# Redesigning a nanobody against the toxin RelE

Target, the addiction module toxin RelE from Alphaproteobacteria: MDFFRTKSYEKGLKRLAKLGASQADLDAIEPMIAANPETGDLIKGSGGLRKMRFAYGAAGKSGGGRTIYYVLIGEDQAYLLTAYPKVDKDDLSADELKMFKALIKELLK

Starting nanobody: QLQLVESGGGLVQAGGSMRLSCAASRNIEKFVVGWHRQAPGKQRELVAKIFEKFISYADSVKGRFTISRDNTKNTVYLQMNSLKVEDTAVYYCAAFDPLEGENYWGQGTQVTVSS

This is the structural model for those sequences.
């Protein structure tokens, strides 16, 4: 499976690292999706947006959950759209969700 | 708010090459940009699209056409190699802003491939 990463996703990984995510935790994201592409929850009405949550080590036990949003493109590709720690936000805003829905629709055409 | 101007079209022999340019009036780095074409009597079809590092092509042009961009010039290119008569069409540049949900289209440039 080929992975594409937005600038927003890469910035999100840097933020997670500053908050204590190990490189091993971050490096596990793509293999986890590759092993089971549908592991993330499908957001209804999104055209394919998936939300995956994970925790790591002691920081995860203290409520340091992380959220990954991605979309499957074609048969063997995934686009990693954004990532953030739970402390920054719980869910995407309505405006962010609207933007991702529009982007996904355009990318899957 | 955004203007797209295609250039580089013209007449070319089959087997030849041509490069199209799509100049944008402002930065389109965060847009999904695509080349479409419309042959006489046919529906407009997507040829290639680019968003950040993601690139996709129609099956009919894979291996022959290359989309690329230069963000310092707000310009997207379509390099067309090994041209065939069936590539004859008006080629349009389109840019989609996912933040605002807006599509923008150029006026098109004619590509004619002679045998």
């Amino acid at each position: 499976m080929d992975f594409f990463r937005t600038k927003s996703y890469e910035k999100g990984l840097k933020r997670l690292a500053k908050l204590g995510a190990s490189q091993a935790d971050l490096d596990a994201i793509e293999p986890m999706i590759a092993a089971n592409p549908e592991t993330g929850d499908l957001i209804k009405g999104s055209g394919g947006l998936r939300k995956m949550r994970f925790a790591y080590g002691a920081a995860g036990k203290s409520g340091g959950g992380r959220t990954i949003y991605y979309v499957l493109i074609g048969e063997d590709q995934a686009y990693l759209l954004t990532a953030y720690p739970k402390v920054d936000k719980d869910d995407l805003s309505a405006d962010e969700l609207k933007m991702f829905k529009a982007l996904i629709k355009e990318l899957l055409k | 708010q955004l203007q797209l101007v295609e250039s580089g079209g013209g007449l070319v022999q089959a087997g030849g090459s041509m490069r199209l340019s799509c100049a944008a009036s402002r930065n389109i780095e965060k847009f999904v940009v695509g080349w479409h074409r419309q042959a006489p009597g046919k529906q407009r079809e997507l040829v290639a699209k680019i968003f950040e590092k993601f690139i996709s092509y129609a099956d009919s042009v894979k291996g022959r056409f290359t989309i690329s961009r230069d963000n310092t010039k707000n310009t997207v290119y379509l390099q067309m190699n090994s041209l065939k008569v069936e590539d004859t069409a008006v080629y349009y540049c389109a840019a989609f802003d996912p933040l605002e949900g807006e599509n923008y289209w150029g006026q098109g440039t004619q590509v004619t491939v002679s045998s």

The site on RelE combines strand residues, including Phe4, Ile73 and Tyr79, with helical residues at Lys7 and between Lys98 and Leu108. The nanobody reaches it with all three binding loops, CDR1 to CDR3. Numbering is sequential along each chain and follows no antibody scheme. All structures and binding effects here are computed predictions, not laboratory measurements.

Each step makes substitutions in the template, meaning the best design so far, and is judged against it. Substitutions always refer to the nanobody.

## Step 1: F51L/K53T

What happens when CDR2 takes two smaller side chains, F51L/K53T?

Result: Predicted affinity decreases. Leu51 still rests against target Tyr79, Leu103 and Leu107, but lacks the backbone hydrogen bond that Phe51 makes to Tyr79. Position 53 only grazes RelE either way, so the change at 51 is the likelier cause.

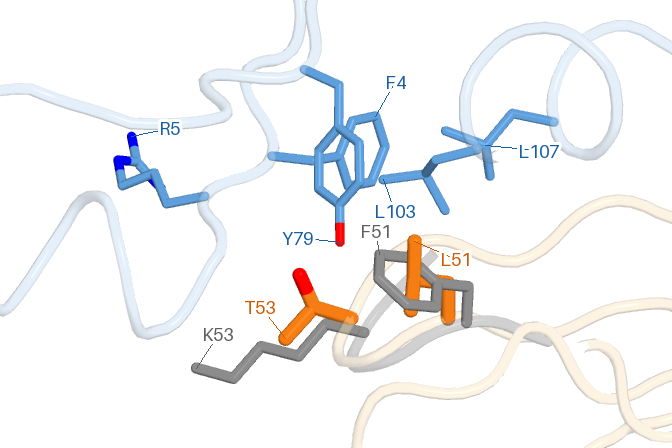
F51L/K53T beside target Phe4, Tyr79, Leu103 and Leu107, with old side chains in gray, new ones in orange and target residues in blue. These views use one predicted model apiece and draw its polar contacts as dashes; only those that persist from model to model count as bonds in the text.

## Step 2: K49H

How does histidine compare with lysine in the CDR2 substitution K49H?

Result: It brings a large predicted loss. Lys49 hydrogen-bonds to the backbone of target Glu106, Leu107 and Lys109, whereas the variant cannot be placed reliably. Histidine, shorter and usually neutral, probably cannot serve the carbonyl oxygens at this helix end as lysine's charged tip does.

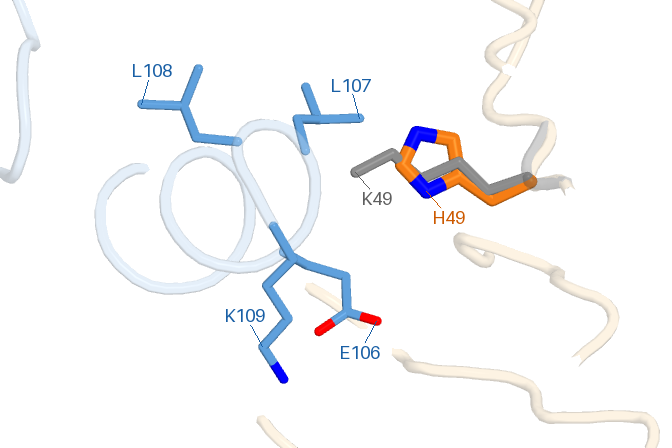
K49H overlaid on the template's pose, with target Glu106 through Lys109.

## Step 3: F54W

What does a larger aromatic ring, F54W, do in CDR2?

Result: The variant is a better predicted binder and becomes the template. Trp54 meets the same target residues as Phe54: Phe4, Ile73, Tyr79 and Leu107. Its broader ring plausibly covers this hydrophobic patch more fully.

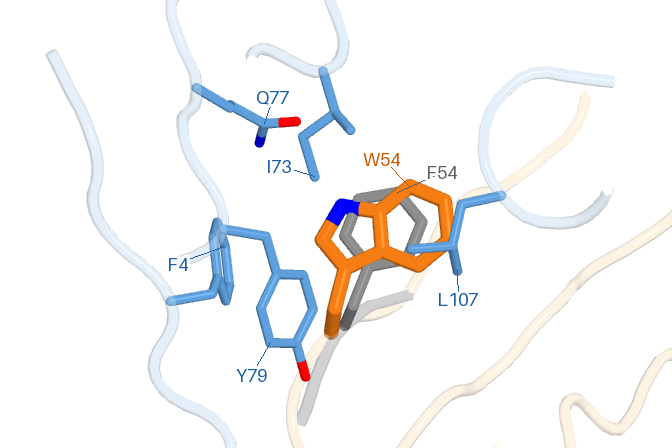
F54W among target Phe4, Ile73, Gln77, Tyr79 and Leu107.

## Step 4: F51Y/F96G

What follows from replacing two phenylalanines with F51Y/F96G?

Result: Predicted affinity decreases sharply, and no dependable binding geometry emerges. In the template, Phe51 lies among hydrophobic side chains, and Phe96 of CDR3 leans on target Ala102 and Glu106. Burying a hydroxyl at 51 or deleting the ring at 96 could each be costly.

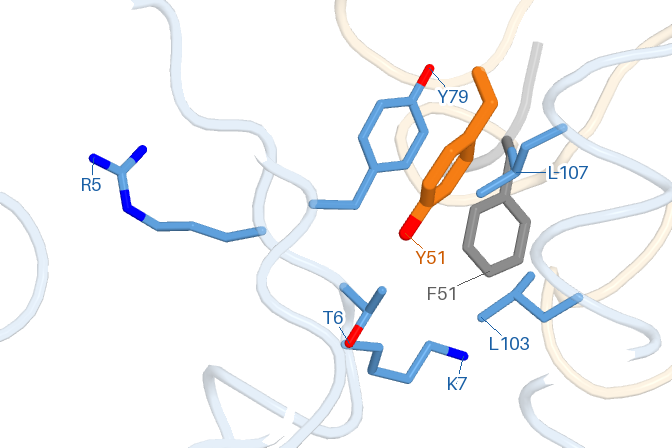
F51Y near target Thr6, Tyr79, Leu103 and Leu107.

## Step 5: K53R/W54F

How does K53R/W54F, pairing arginine with the original phenylalanine, fare?

Result: It is a poorer predicted binder. Arg53 gains a salt bridge to target Glu10, and Phe54 keeps the same hydrophobic partners. Given step 3, the bridge apparently fails to make up for the missing tryptophan.

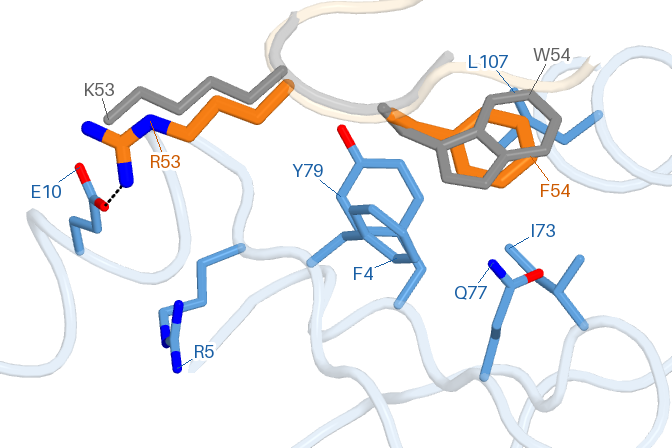
K53R/W54F with target Phe4, Glu10, Ile73, Tyr79 and Leu107.

## Step 6: E29W/F96R

What if CDR1 and CDR3 change together, through E29W/F96R?

Result: The pair is predicted to diminish binding greatly, and the nanobody's placement becomes uncertain. It removes both the Glu29 salt bridge to target Lys7 and the Phe96 ring that lies on the target helix. Either removal could be responsible.

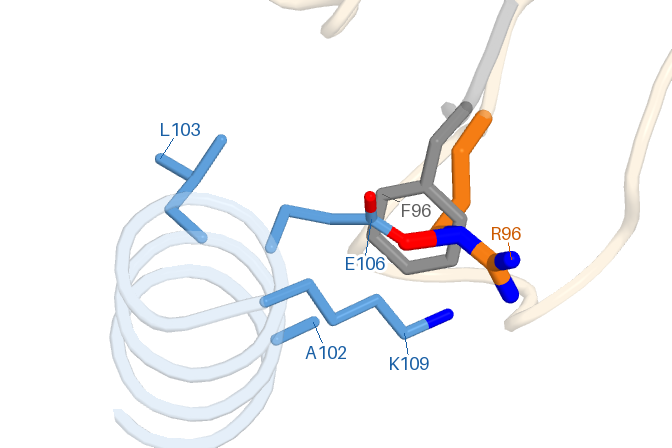
F96R beside target Ala102, Leu103, Glu106 and Lys109.

## Step 7: K53S/L99A

What comes of trimming two side chains with K53S/L99A?

Result: Predicted affinity increases, and both substitutions join the template. Ser53 remains at the fringe, near target Phe4, Arg5 and Tyr79. In CDR3, Ala99 only brushes target Met99, against which the leucine sits snugly. These contacts do not explain the gain.

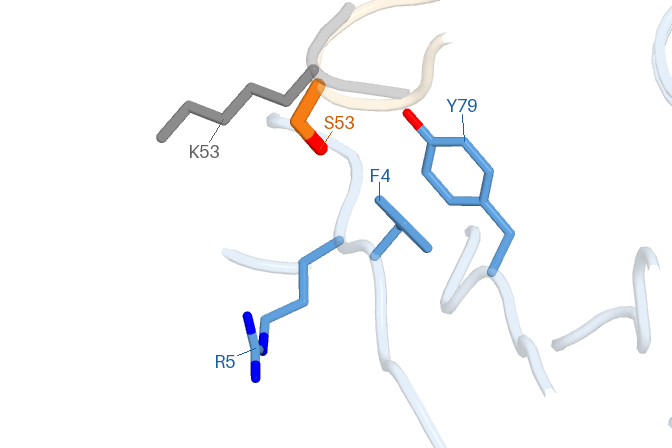
K53S near target Phe4, Arg5 and Tyr79.

## Step 8: E29Y/V32A

How does CDR1 respond to E29Y/V32A?

Result: The variant is a much poorer predicted binder. Tyr29 cannot form the salt bridge to target Lys7, and Ala32 scarcely reaches target Glu106, the valine's partner. Nearby, nanobody Lys49 gains a salt bridge to Glu106 but loses its bonds to the backbone of target Leu107 and Lys109. A hydrogen bond that the current template makes from Trp54 to target Gln77 also disappears, so the damage may extend beyond CDR1.

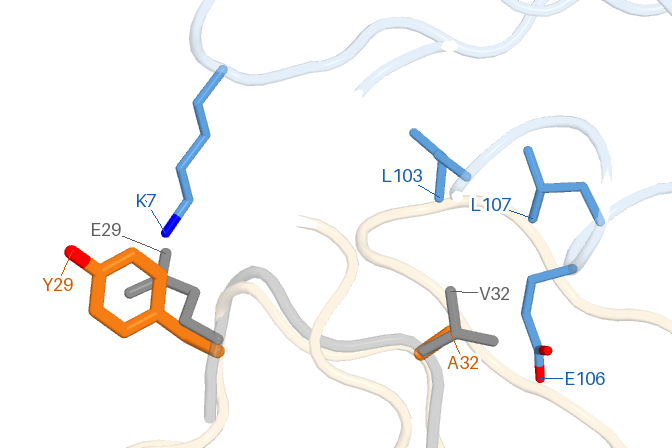
E29Y/V32A with target Lys7, Leu103, Glu106 and Leu107.

## Step 9: E52W/W54S

What if tryptophan moves two places along CDR2, as in E52W/W54S?

Result: A large predicted loss follows, with no trustworthy pose. In the template, Glu52 lies against target Thr6 and hydrogen-bonds to the backbone of target Lys7. Tryptophan is unlikely to reproduce that bond, and Ser54 is probably too small to cover the hydrophobic patch.

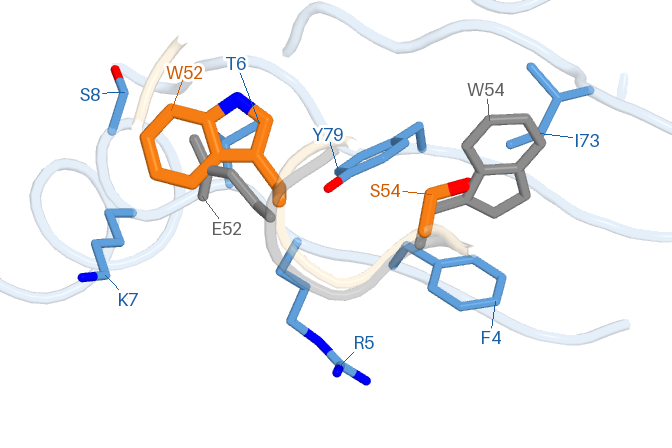
E52W/W54S overlaid on the template's pose, with target Phe4, Thr6, Lys7, Ile73 and Tyr79.

## Step 10: E52S/W54I

How do serine and isoleucine, E52S/W54I, perform at those positions?

Result: Predicted affinity decreases steeply, and the complex cannot be modelled with confidence. Ile54 is hydrophobic but has neither a broad ring nor a side-chain donor for target Gln77. Ser52 lacks glutamate's reach and charge. The two effects cannot be separated here.

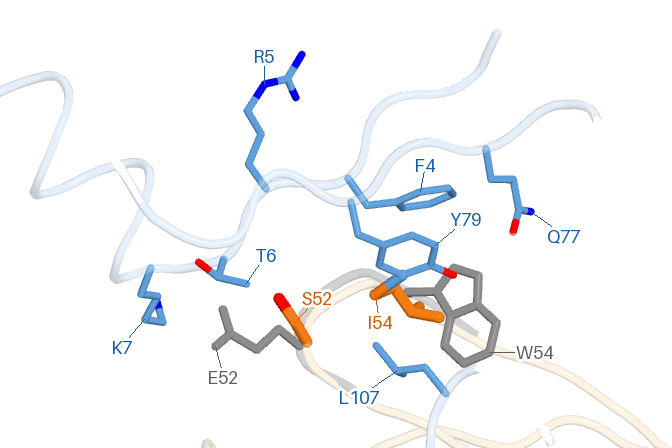
E52S/W54I beside target Phe4, Thr6, Lys7, Gln77 and Tyr79.

## Step 11: K49T/W54S

What do two small hydroxyl side chains, K49T/W54S, do to CDR2?

Result: They are predicted to diminish binding severely, leaving no reliable pose. The nanobody gives up both the lysine that holds the target's helix end and the ring that covers its strands. Threonine and serine are presumably too short for these jobs.

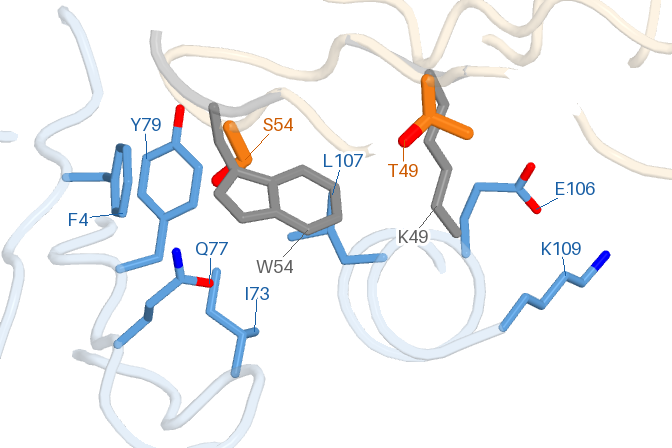
K49T/W54S overlaid on the template's pose, with target Phe4, Tyr79, Glu106, Leu107 and Lys109.

## Step 12: S53W

What is the effect of S53W, which puts two tryptophans side by side?

Result: This is a predicted loss. Trp53 merely skims target Phe4, so its large surface finds little to cover. Nanobody Val32 gains contact with target Leu107, and the contacts give no clear reason for the decline.

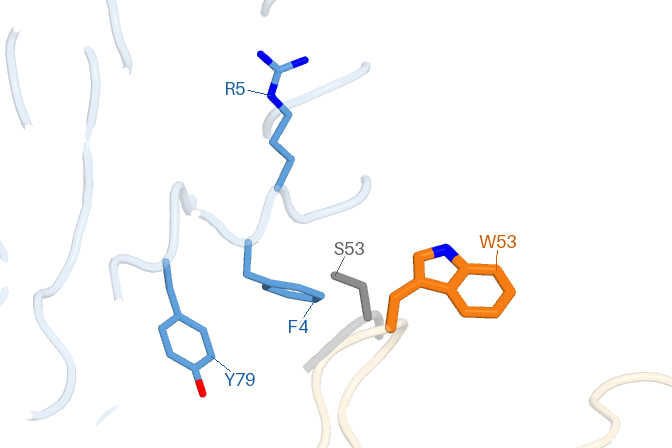
S53W near target Phe4, Arg5 and Tyr79.

## Step 13: V32I/E52D

What happens with the chemically conservative pair V32I/E52D?

Result: Predicted affinity decreases greatly. Ile32 adds target Leu103 and Leu107 to its contacts, but Asp52 loses the hydrogen bond to the backbone of target Lys7. The Trp54 bond to target Gln77 and the Pro98 contact with target Met99 go too. Aspartate may be one carbon too short, or isoleucine may crowd the interface.

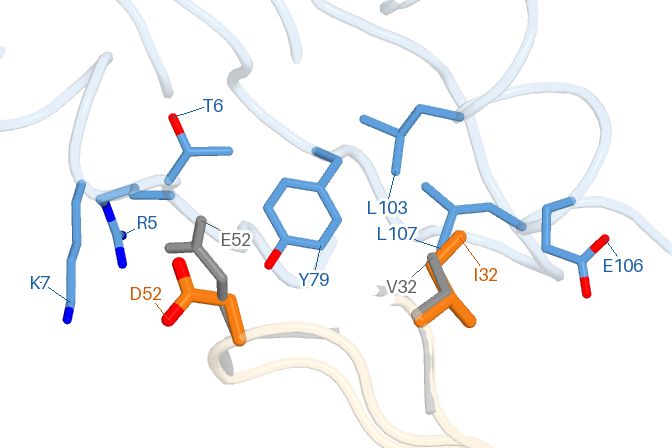
V32I/E52D with target Thr6, Lys7, Leu103, Glu106 and Leu107.

## Step 14: E52K

What does a lone charge reversal, E52K, do?

Result: It gives a far poorer predicted binder whose position on RelE is unresolved. This isolates Glu52 as important. A lysine side chain cannot accept a hydrogen bond from the target backbone, and it may also be repelled by target Arg5 and Lys7.

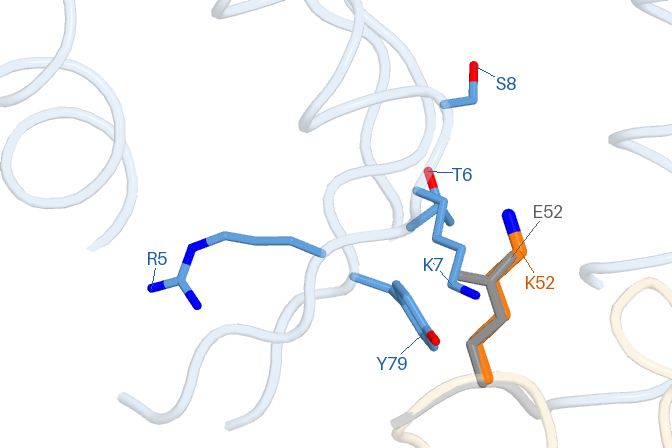
E52K overlaid on the template's pose, with target Arg5, Thr6, Lys7 and Ser8.

## Step 15: S53M/F96T

How does the design fare with S53M/F96T?

Result: The predicted loss is large. Met53 stays peripheral, like the serine. Thr96 keeps contact with target Glu106 but not Ala102, and nanobody Lys49 loses its bond to the backbone of target Leu107. A looser hold on the helix is a plausible cause.

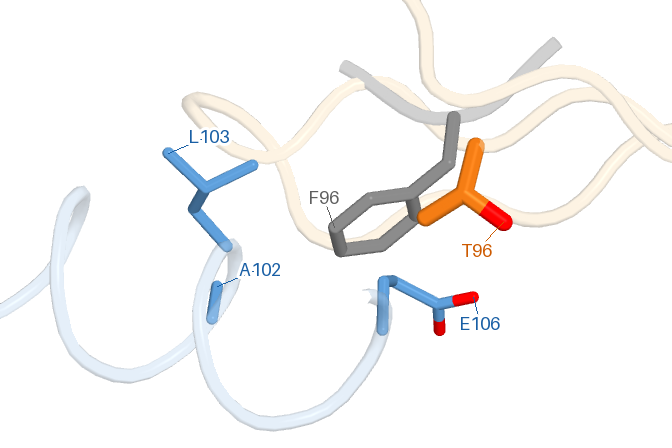
F96T beside target Ala102, Leu103 and Glu106.

## Step 16: K49Q/F51W

What follows from a neutral amide and a bigger ring, K49Q/F51W?

Result: Predicted affinity decreases sharply, and the nanobody shifts on RelE. Gln49 makes none of lysine's hydrogen bonds to the helix end. Trp51 keeps target Thr6, Leu103 and Leu107 as neighbors but loses Tyr79. Trp54 also parts from target Ile73 and Gln77, and Pro98 from target Met99. A lost anchor, extra bulk or both could drive the shift.

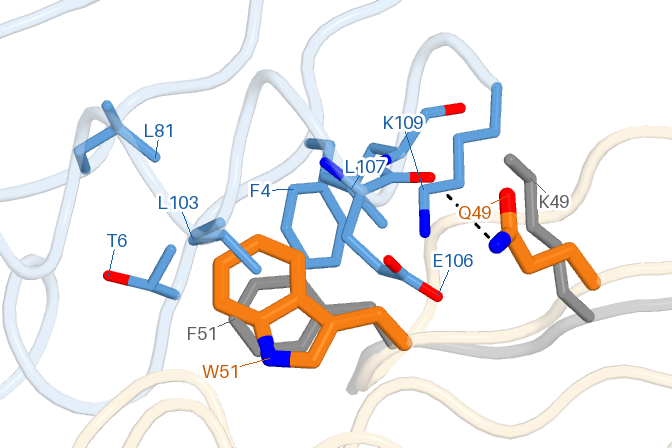
K49Q/F51W among target Thr6, Leu103, Glu106, Leu107 and Lys109.

## Step 17: I55K/G101E

What if I55K/G101E adds a charge to each of CDR2 and CDR3?

Result: The pair is predicted to boost binding and is kept. Neither original residue touches RelE consistently, and nor does Lys55. Glu101, however, forms a salt bridge with target Lys98 and rests on target Ala102. That extension of the interface may explain the gain, although a contribution from Lys55 cannot be excluded.

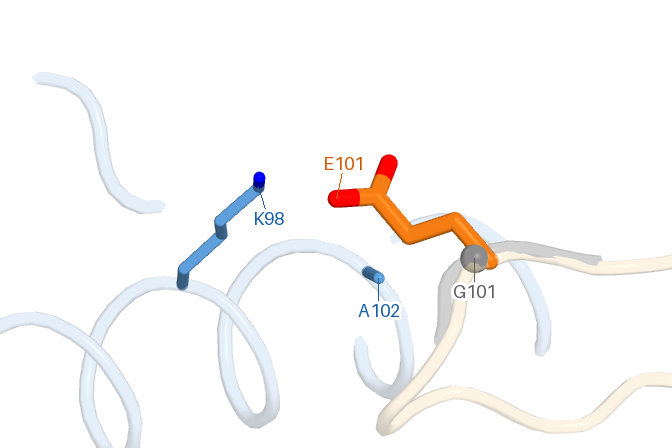
G101E with target Lys98 and Ala102.

## The final design

The best design overall carries K53S/F54W/I55K/L99A/G101E. It is a far better predicted binder than the starting nanobody, and its interface is modelled with confidence.

Final sequence: QLQLVESGGGLVQAGGSMRLSCAASRNIEKFVVGWHRQAPGKQRELVAKIFESWKSYADSVKGRFTISRDNTKNTVYLQMNSLKVEDTAVYYCAAFDPAEEENYWGQGTQVTVSS

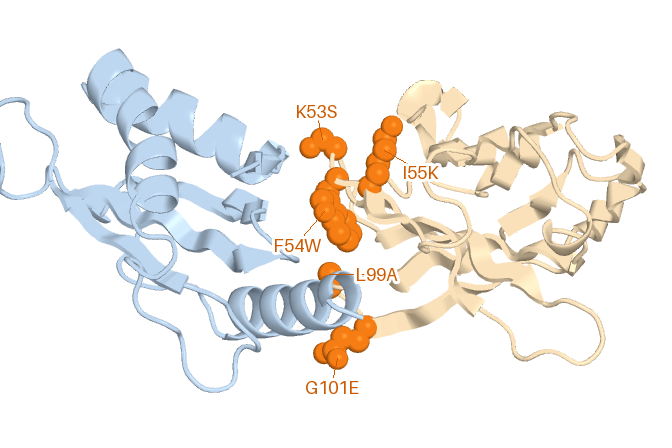
The final complex, with RelE in pale blue, the nanobody in pale orange and side chains that differ from the start as orange spheres.

## What RelE wants from a binder

The predictions favor an aromatic core in CDR2. Phenylalanine at 51 sits against target Tyr79, Leu103 and Leu107, while tryptophan at 54 covers the patch around target Phe4 and Ile73 and can hydrogen-bond to Gln77. Nanobody Val32, Phe96 and Pro98 continue the packing along the target helix.

Around this core, the predictions favor long, charged side chains. Lysine at 49 and glutamate at 52 both bond to the target backbone, and a single substitution at either brings a large predicted loss. Glutamates at 29 and 101 pair with target Lys7 and Lys98, though neither is tested alone. Small residues suffice at nanobody positions 53 and 99.

The changes to avoid are replacing Lys49 or Glu52, shrinking Trp54 and placing tryptophan at 53. Variants that alter Glu29, Val32, Phe51 or Phe96 are also poorer predicted binders, although each of those carries a second substitution.